Side-chain chemistry of a minibinder against an acid phosphatase

The target, an acid phosphatase from Pseudomonadota or possibly one domain of it: MQIESITLVRHGMTEWADQGKHTSDTDIGLTFAGRADAEALWAAFENQGHFDGIYSSPLIRAHHTAILAGFAHPQLHDDLMEWRYGRYEGKTTQEIHKENPEWSIFRCGGPEGESPAEVTERCDRLLHDWDTKGHKHVLCFAHGHILRALATRWLGLDLRFGDHLHLDPGSISRLAWEHDTPALHLWNYCPRYTHIGPGRPAQ

The starting 74-residue minibinder: MLEELKEAFRALSPEEQQEVIERAKRRGFPDDIEDADSFIEYLEELFENADELLSKELYEVFLRYIALAKEAFR

Predicted starting complex, target first:
């Protein structure tokens, strides 16, 4: 594989993300705080090397995050769209667990949405497409569940391990190599909230 | 917003204009943007295809590119 690194950005805050609602095809935009999340990304990338593949989900919360971070011409890629939740679109995890206490998107998928197998296929297609294009350093702007899924595929893990990967709005993560082993080099770094202790301000 | 950006960009020195173009290309702009005229044409294309909200975001982003270019040659 020619890919040396993949940098993952979860879009900035939205009204539904703030409420804990599962948001996929509902094309909700950034809040004022979400725009600030995105603008903070600009400085975080100021001294980065060149990315030779810059991509975004076409959903406006991700696309606008990329633009506000200074990447005004990302390639739009449908495989970066959020995991389709189906009947659970707009619901919180708490509401879903009242109906199915054992539910996890990574194990169960979204009813009338996407299965774990379908999301595995999308993630593997992304990695293949980027490798075929000869990209060495990819940057992508997308969503919480799809980026956690992509990380599990890079690591060669079962998708259910995504349950153990947390991503906040406006965060940066990096997939790369430990010698010849796929590895996490950075996970859930939030440029706007650079507090390291447990007393981080609410988002 | 577009006309203000075009005026601000045209007011830059040739070196500042090239700095904007090079910064934009490092952040994924097309490689065939070679000079001020092609950059302005590309801005026109971006704004033509943008709704009101996207246009506001593009405006703020490109003002920032201009400000950074001015700082680089101060």
């Amino acid at each position: 594989m020619q890919i040396e690194s993949i940098t993952l950005v979860r879009h900035g805050m939205t009204e539904w993300a703030d409420q804990g609602k599962h948001t996929s095809d509902t094309d909700i935009g950034l809040t004022f705080a979400g725009r600030a999340d995105a603008e903070a990304l600009w400085a975080a990338f100021e001294n980065q090397g060149h990315f030779d593949g810059i991509y975004s989900s076409p959903l406006i919360r991700a696309h606008h995050t990329a633009i506000l971070a200074g990447f005004a011409h990302p390639q739009l890629h449908d495989d970066l769209m959020e995991w389709r939740y189906g009947r659970y679109e707009g619901k919180t995890t708490q509401e879903i667990h009242k109906e199915n206490p054992e539910w996890s998107i990574f194990r169960c998928g979204g009813p009338e949405g996407e299965s774990p197998a379908e999301v595995t296929e999308r993630c593997d297609r992304l990695l293949h497409d980027w490798d075929t294009k000869g990209h060495k350093h990819v940057l992508c702007f997308a969503h919480g569940h799809i980026l956690r899924a992509l990380a599990t595929r890079w690591l060669g893990l079962d998708l259910r391990f995504g349950d153990h990967l947390h991503l906040d709005p406006g965060s940066i993560s990096r997939l790369a190599w430990e010698h010849d082993t796929p590895a996490l080099h950075l996970w859930n770094y939030c440029p706007r909230y650079t507090h390291i202790g447990p007393g981080r301000p609410a988002q | 917003m577009l006309e203000e950006l075009k005026e601000a960009f045209r007011a830059l020195s040739p070196e500042e204009q090239q700095e904007v173009i090079e910064r934009a290309k490092r952040r994924g702009f097309p490689d065939d943007i070679e000079d001020a005229d092609s950059f302005i044409e590309y801005l026109e294309e971006l704004f033509e295809n943008a709704d009101e909200l996207l246009s506001k975001e593009l405006y703020e982003v490109f003002l920032r590119y201009i400000a950074l270019a001015k700082e680089a040659f101060r």

The site centred on a largely nonpolar target patch of Trp42, Ile67, Leu68 and the loop from Gly70 to His73, bordered by target Arg35, Glu39, Glu46 and His64. The binder covered it mainly with helix 4, helped by helix 2, the following loop and helix 3. All structures and binding effects were computed, not measured, and may be mistaken.

Each trial mutated the template, meaning the best design so far. Residues below belong to the binder unless marked as the target's.

Trial 1 made R26Y/R27E/L68F. In helix 2, Arg26 grazed target His50, while Arg27 hydrogen-bonded to the target backbone at Trp42 and Ala69. Leu68, in helix 4, rested on target Trp42. The result was a far poorer predicted binder, which could not be placed reliably. Glutamate cannot donate arginine's hydrogen bonds, a plausible cause, though not an isolated one.

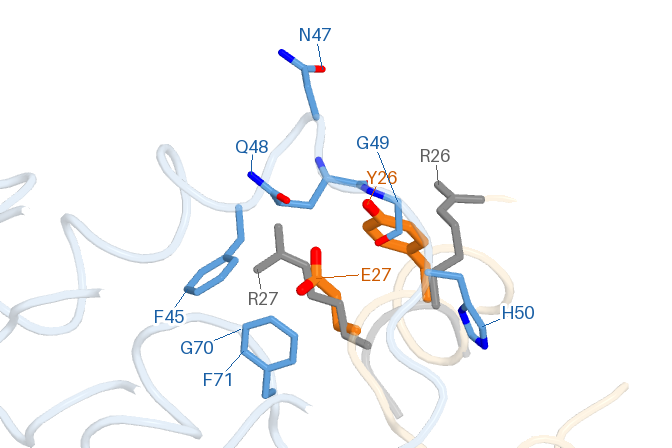
R27E and R26Y overlaid on the template's pose near target Phe45, His50 and Phe71, with old side chains gray, new ones orange and target residues blue. Throughout, dashed lines are the polar contacts of just the one model drawn; the text counts only contacts that most of the models share.

Trial 2, E57G, removed a helix 4 side chain lying against target Leu68. Predicted affinity was lower. Gly57 only brushed target Ile67 and Leu68, so lost packing and a more flexible helix may both have mattered.

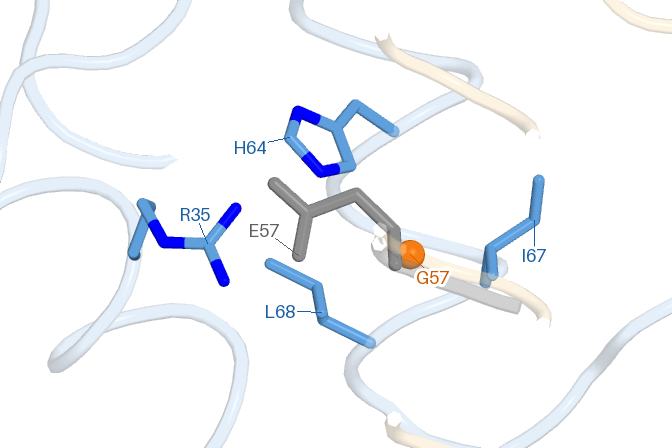
E57G with target His64, Ile67 and Leu68.

Trial 3, L68P, replaced the leucine on target Trp42. This was predicted to be very damaging. Pro68 made no lasting contact, and Val61 also left that tryptophan, perhaps because proline distorted helix 4.

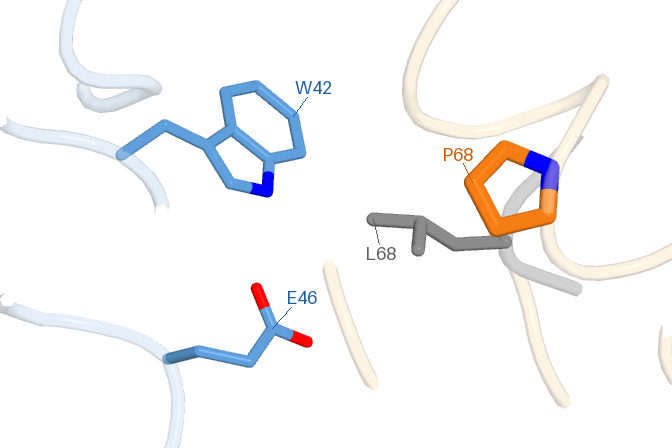
L68P beside target Trp42 and Glu46.

Trial 4, R23Q/R27M, changed Arg23, salt-bridged to target Glu46, and the backbone-binding Arg27. A large predicted loss followed. Gln23 lost contact, and Met27 lay against target Gly70 and Phe71 without hydrogen bonds. Packing alone apparently could not replace the arginines' polar interactions.

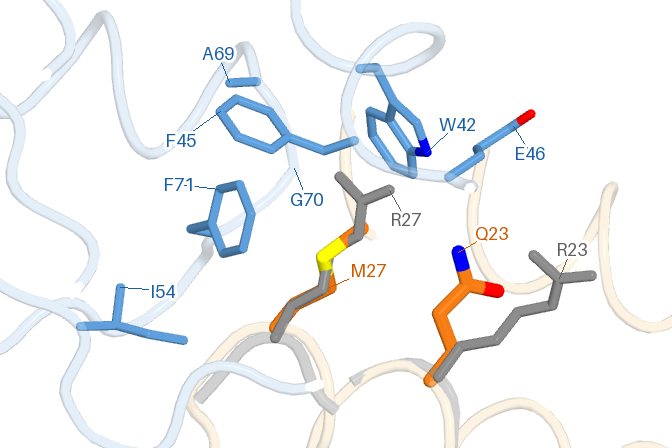
R23Q/R27M with target Trp42, Glu46 and Phe71.

Trial 5, R27D/L46V, altered the same backbone-binding arginine and helix 3's Leu46, which skimmed target Ala72 and His73. By the model, this variant was far less likely to bind. No dependable pose emerged, plausibly because aspartate lacks arginine's reach and donor groups.

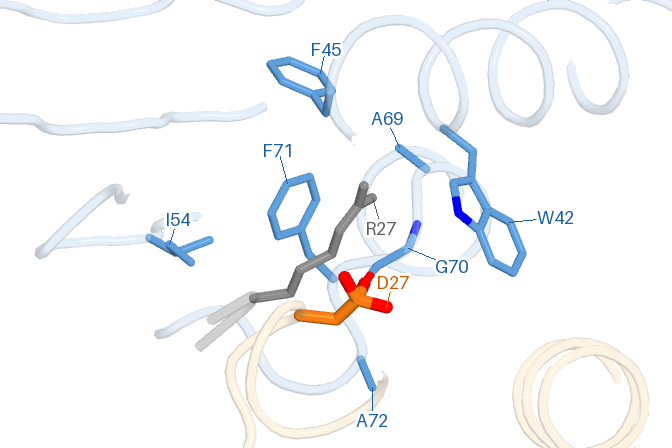
R27D near target Trp42, Ala69 and Phe71.

Trial 6, L68Q, exchanged the leucine on target Trp42 for an amide. It gave a predicted gain and became the template. Gln68 still lay on the ring and added a hydrogen bond to target Glu46, probably suiting this boundary between nonpolar and charged surface.

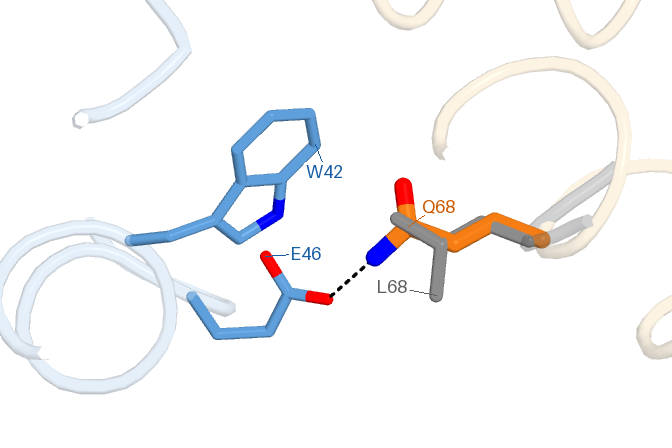
L68Q beside target Trp42 and Glu46.

Trial 7, N49E/L53E, changed Asn49, a helix 3 residue with no stable target contact, and helix 4's Leu53, which touched target His64. The pair was predicted to be damaging. Glu49 stayed clear and Glu53 still touched the histidine, so the contacts offered no explanation.

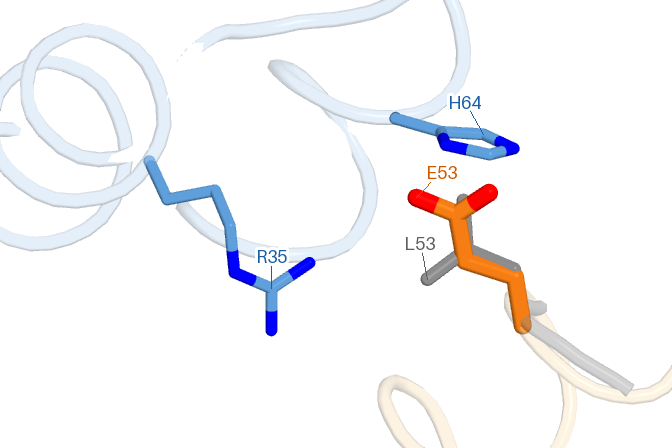
L53E with target Arg35 and His64.

Trial 8 made L53V/E57R. Leu53 touched target His64, and in this template Glu57 salt-bridged to target Arg35 and hydrogen-bonded to that histidine. Predicted affinity fell. Both replacements retained packing, but Arg57 sat beside target Arg35, suggesting charge repulsion.

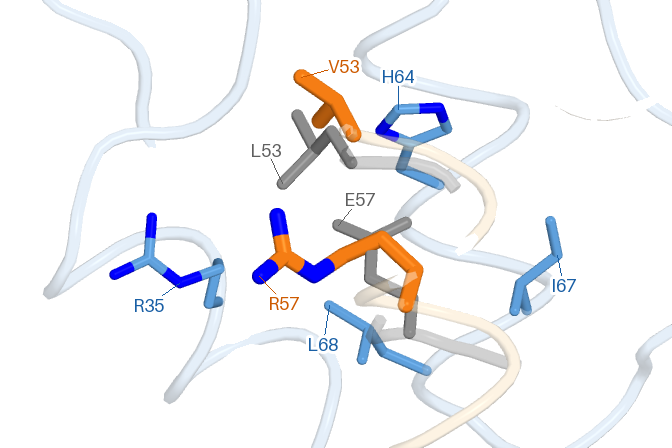
L53V/E57R near target Arg35, His64 and Leu68.

Trial 9, E57L/Y65L/Q68Y, replaced helix 4 residues that hydrogen-bonded to target His64, the target Gly70 backbone and target Glu46, respectively. The predicted loss was large. All three still packed against the target, but those bonds and Glu57's salt bridge vanished. At least some of these polar contacts probably mattered.

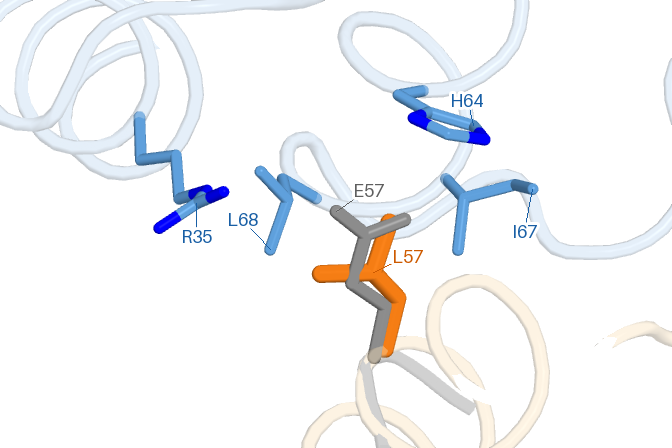
E57L with target Arg35, His64 and Leu68.

Trial 10, R26F, changed an arginine with no persistent target contact. The variant was a poorer predicted binder, although Phe26 reached target Gly49 and His50. The added contacts did not explain the outcome.

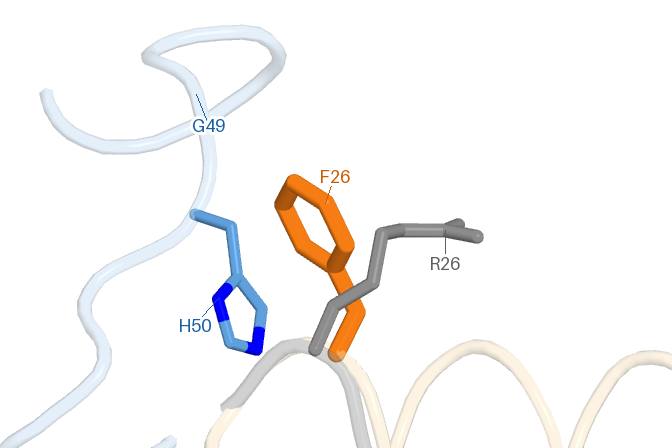
R26F beside target Gly49 and His50.

Trial 11 made R27K/G28L/E60R. Arg27 now also paired with target Glu46, loop residue Gly28 grazed target Ile54 and His73, and helix 4's Glu60 paired with target Arg35. Predicted affinity was much lower. Lys27 kept the backbone bonds but not the salt bridge, Leu28 brushed target Ala72, and Arg60 faced target Arg35. Phe29 and Tyr42 left target His73. Both charge mismatch and a disturbed loop were plausible causes.

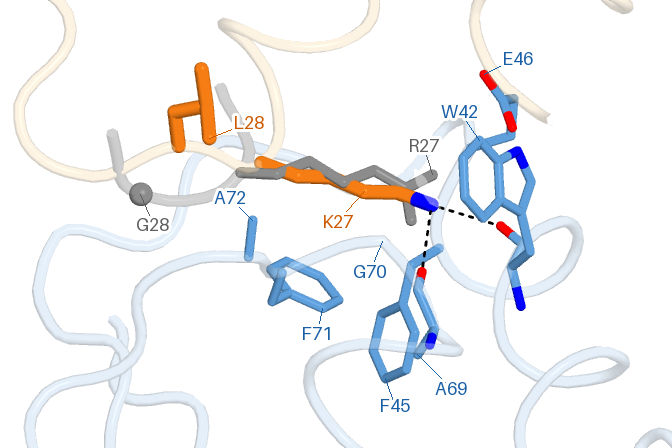
R27K/G28L near target Trp42, Glu46 and Ala72.

Trial 12 made E57L alone, replacing the glutamate bonded to target Arg35 and His64. It was predicted to be tolerated, with about no change, and was not carried forward. Leu57 lost those bonds but still lay against target His64 and Leu68, suggesting that packing could suffice here.

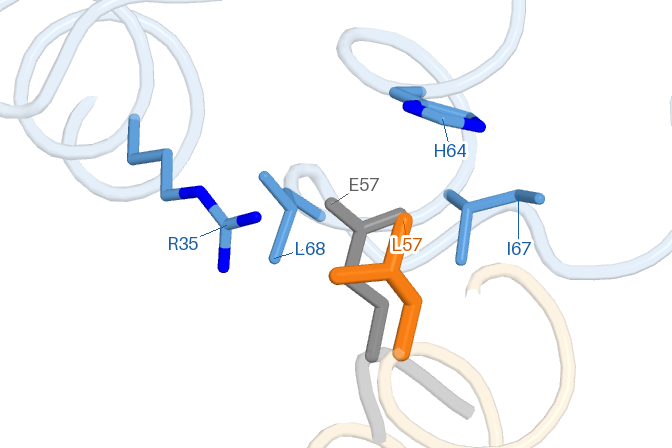
E57L among target Arg35, His64 and Leu68.

Trial 13, P30L/E60N, changed the loop proline on target His73 and the glutamate paired with target Arg35. The model made binding far less likely. Neither replacement held a contact, and Glu57 lost its hydrogen bond to target His64. A looser loop or the missing charge could have been responsible.

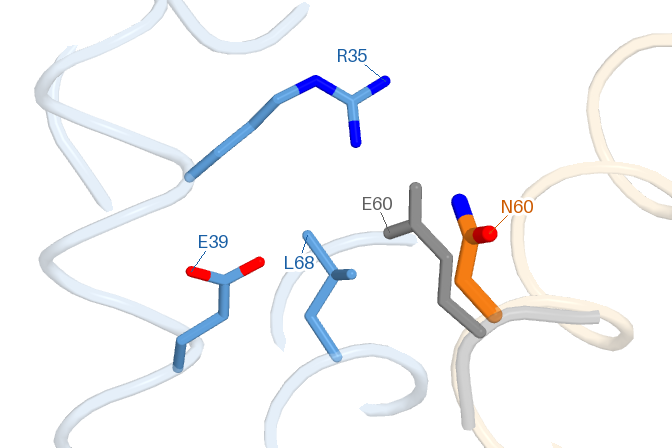
E60N with target Arg35, Glu39 and Leu68.

Trial 14 made G28I/L53Y/R64Y. Gly28 skimmed the target, Leu53 met target His64, and helix 4's Arg64 lay on target Trp42. This produced a far poorer predicted binder with no reliable placement. The loop may have needed glycine's flexibility, or the new rings may have fitted badly.

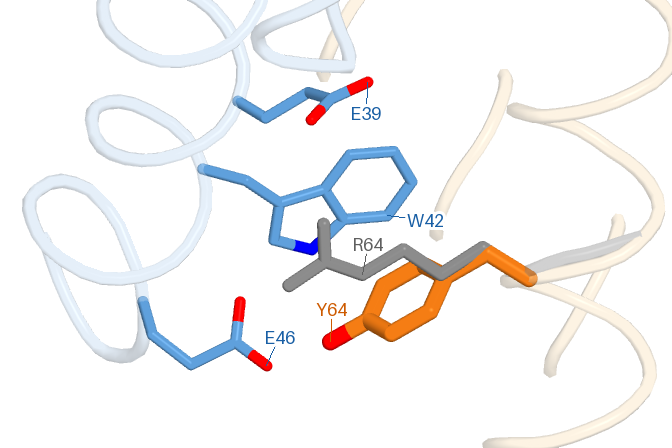
R64Y overlaid on the template's pose near target Glu39, Trp42 and Glu46.

Trial 15 made N49E/L54T/E57L. Asn49 had no firm contact, helix 4's Leu54 touched target Ile67, and Glu57 bonded to target Arg35 and His64. The combination was predicted to be advantageous and became the template. Glu49 remained free, Leu57 packed as before, and Thr54 hydrogen-bonded to target His64. Since E57L alone was neutral, threonine may have helped by giving the histidine a new partner, though N49E could have contributed.

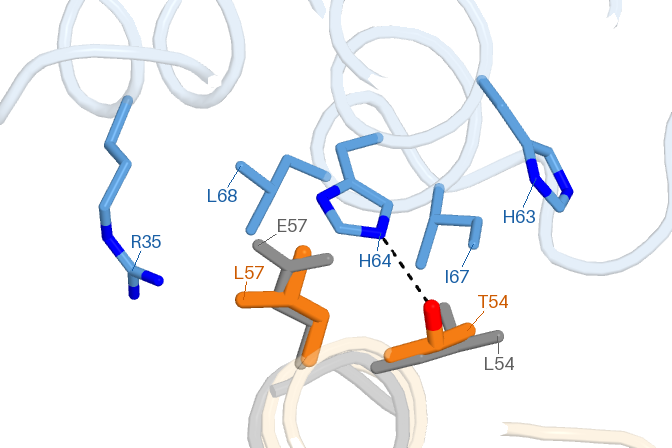
L54T/E57L with target His64, Ile67 and Leu68.

Trial 16 made F29H/L46Y/L58F. Loop residue Phe29 touched target Ala72, Leu46 met target His73, and helix 4's Leu58 touched target Ile67 and Ala72. A predicted loss resulted. His29 and Phe58 kept to target Ala72 and Tyr46 bonded to its backbone, but Phe62 lost it and Phe58 missed target Ile67. Larger rings perhaps crowded this patch.

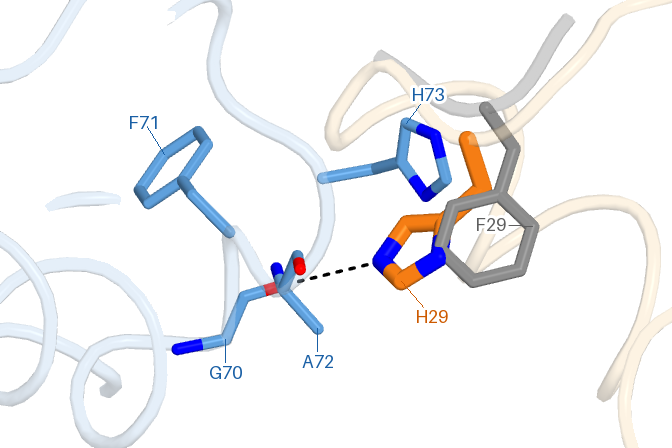
F29H beside target Ala72 and His73.

Trial 17, A24T/L53E, changed helix 2's Ala24, which had no regular target contact, and Leu53 on target His64. This was a better predicted binder and was kept. Thr24 stayed clear and Glu53 retained the histidine contact, leaving the gain unexplained. L53E had accompanied a loss in trial 7, so Thr24 or the new neighbours Thr54 and Leu57 may have made the difference.

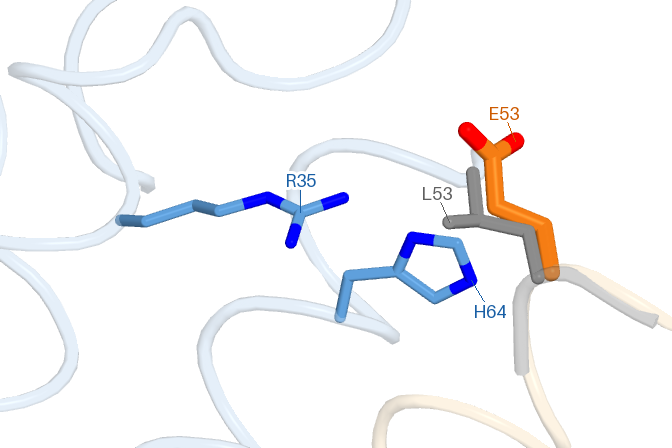
L53E near target Arg35 and His64.

Trial 18, R27A/F29I, replaced the arginine bonded to the target's backbone and Glu46, and the phenylalanine on target Ala72. Predicted affinity dropped. Ala27 touched target Phe71 and formed a main-chain hydrogen bond with target His73, which Ile29 also contacted. These apparently did not make up for the arginine's network.

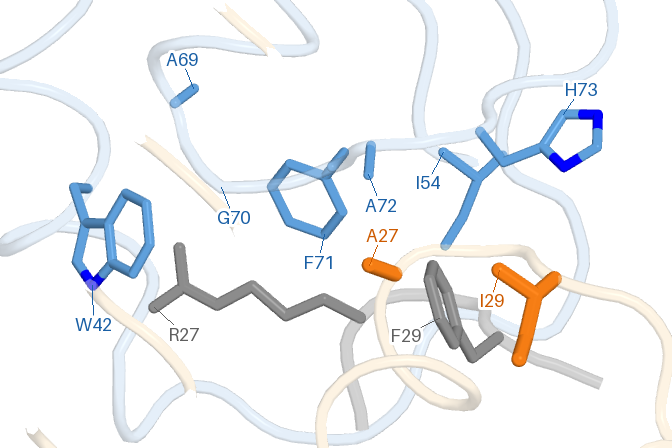
R27A/F29I with target Trp42, Phe71 and His73.

The best design came from trial 17, carried A24T/N49E/L53E/L54T/E57L/L68Q, and was a far better predicted binder than the start: MLEELKEAFRALSPEEQQEVIERTKRRGFPDDIEDADSFIEYLEELFEEADEETSKLLYEVFLRYIAQAKEAFR

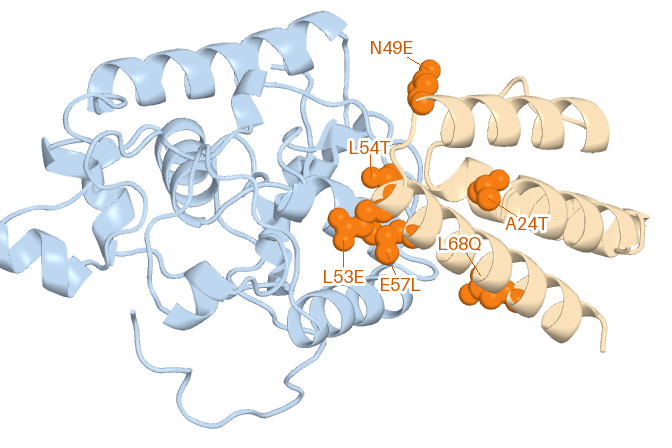
The final complex, with the target pale blue, the binder pale orange and side chains changed from the start as orange spheres.

Overall, the predictions favored arginine at position 27, long enough to pack against target Trp42 and Phe71 while bonding to the backbone and, like Arg23, pairing with target Glu46. They favored covering target Trp42 with Val61, Arg64, Tyr65 and Gln68, although the glutamine's hydrogen bond was absent from the final model. Aromatic and aliphatic side chains at 29, 42, 46, 58 and 62 suited target Ala72 and His73. Around target His64, the preferred combination included a small hydrogen-bonding residue at 54 and leucine at 57.

The predictions disfavored glycine at 57, proline at 68 and phenylalanine at 26. They also went against replacing Arg27, Gly28, Pro30 or Glu60, and against positive charge near target Arg35, though those changes were only tested alongside others.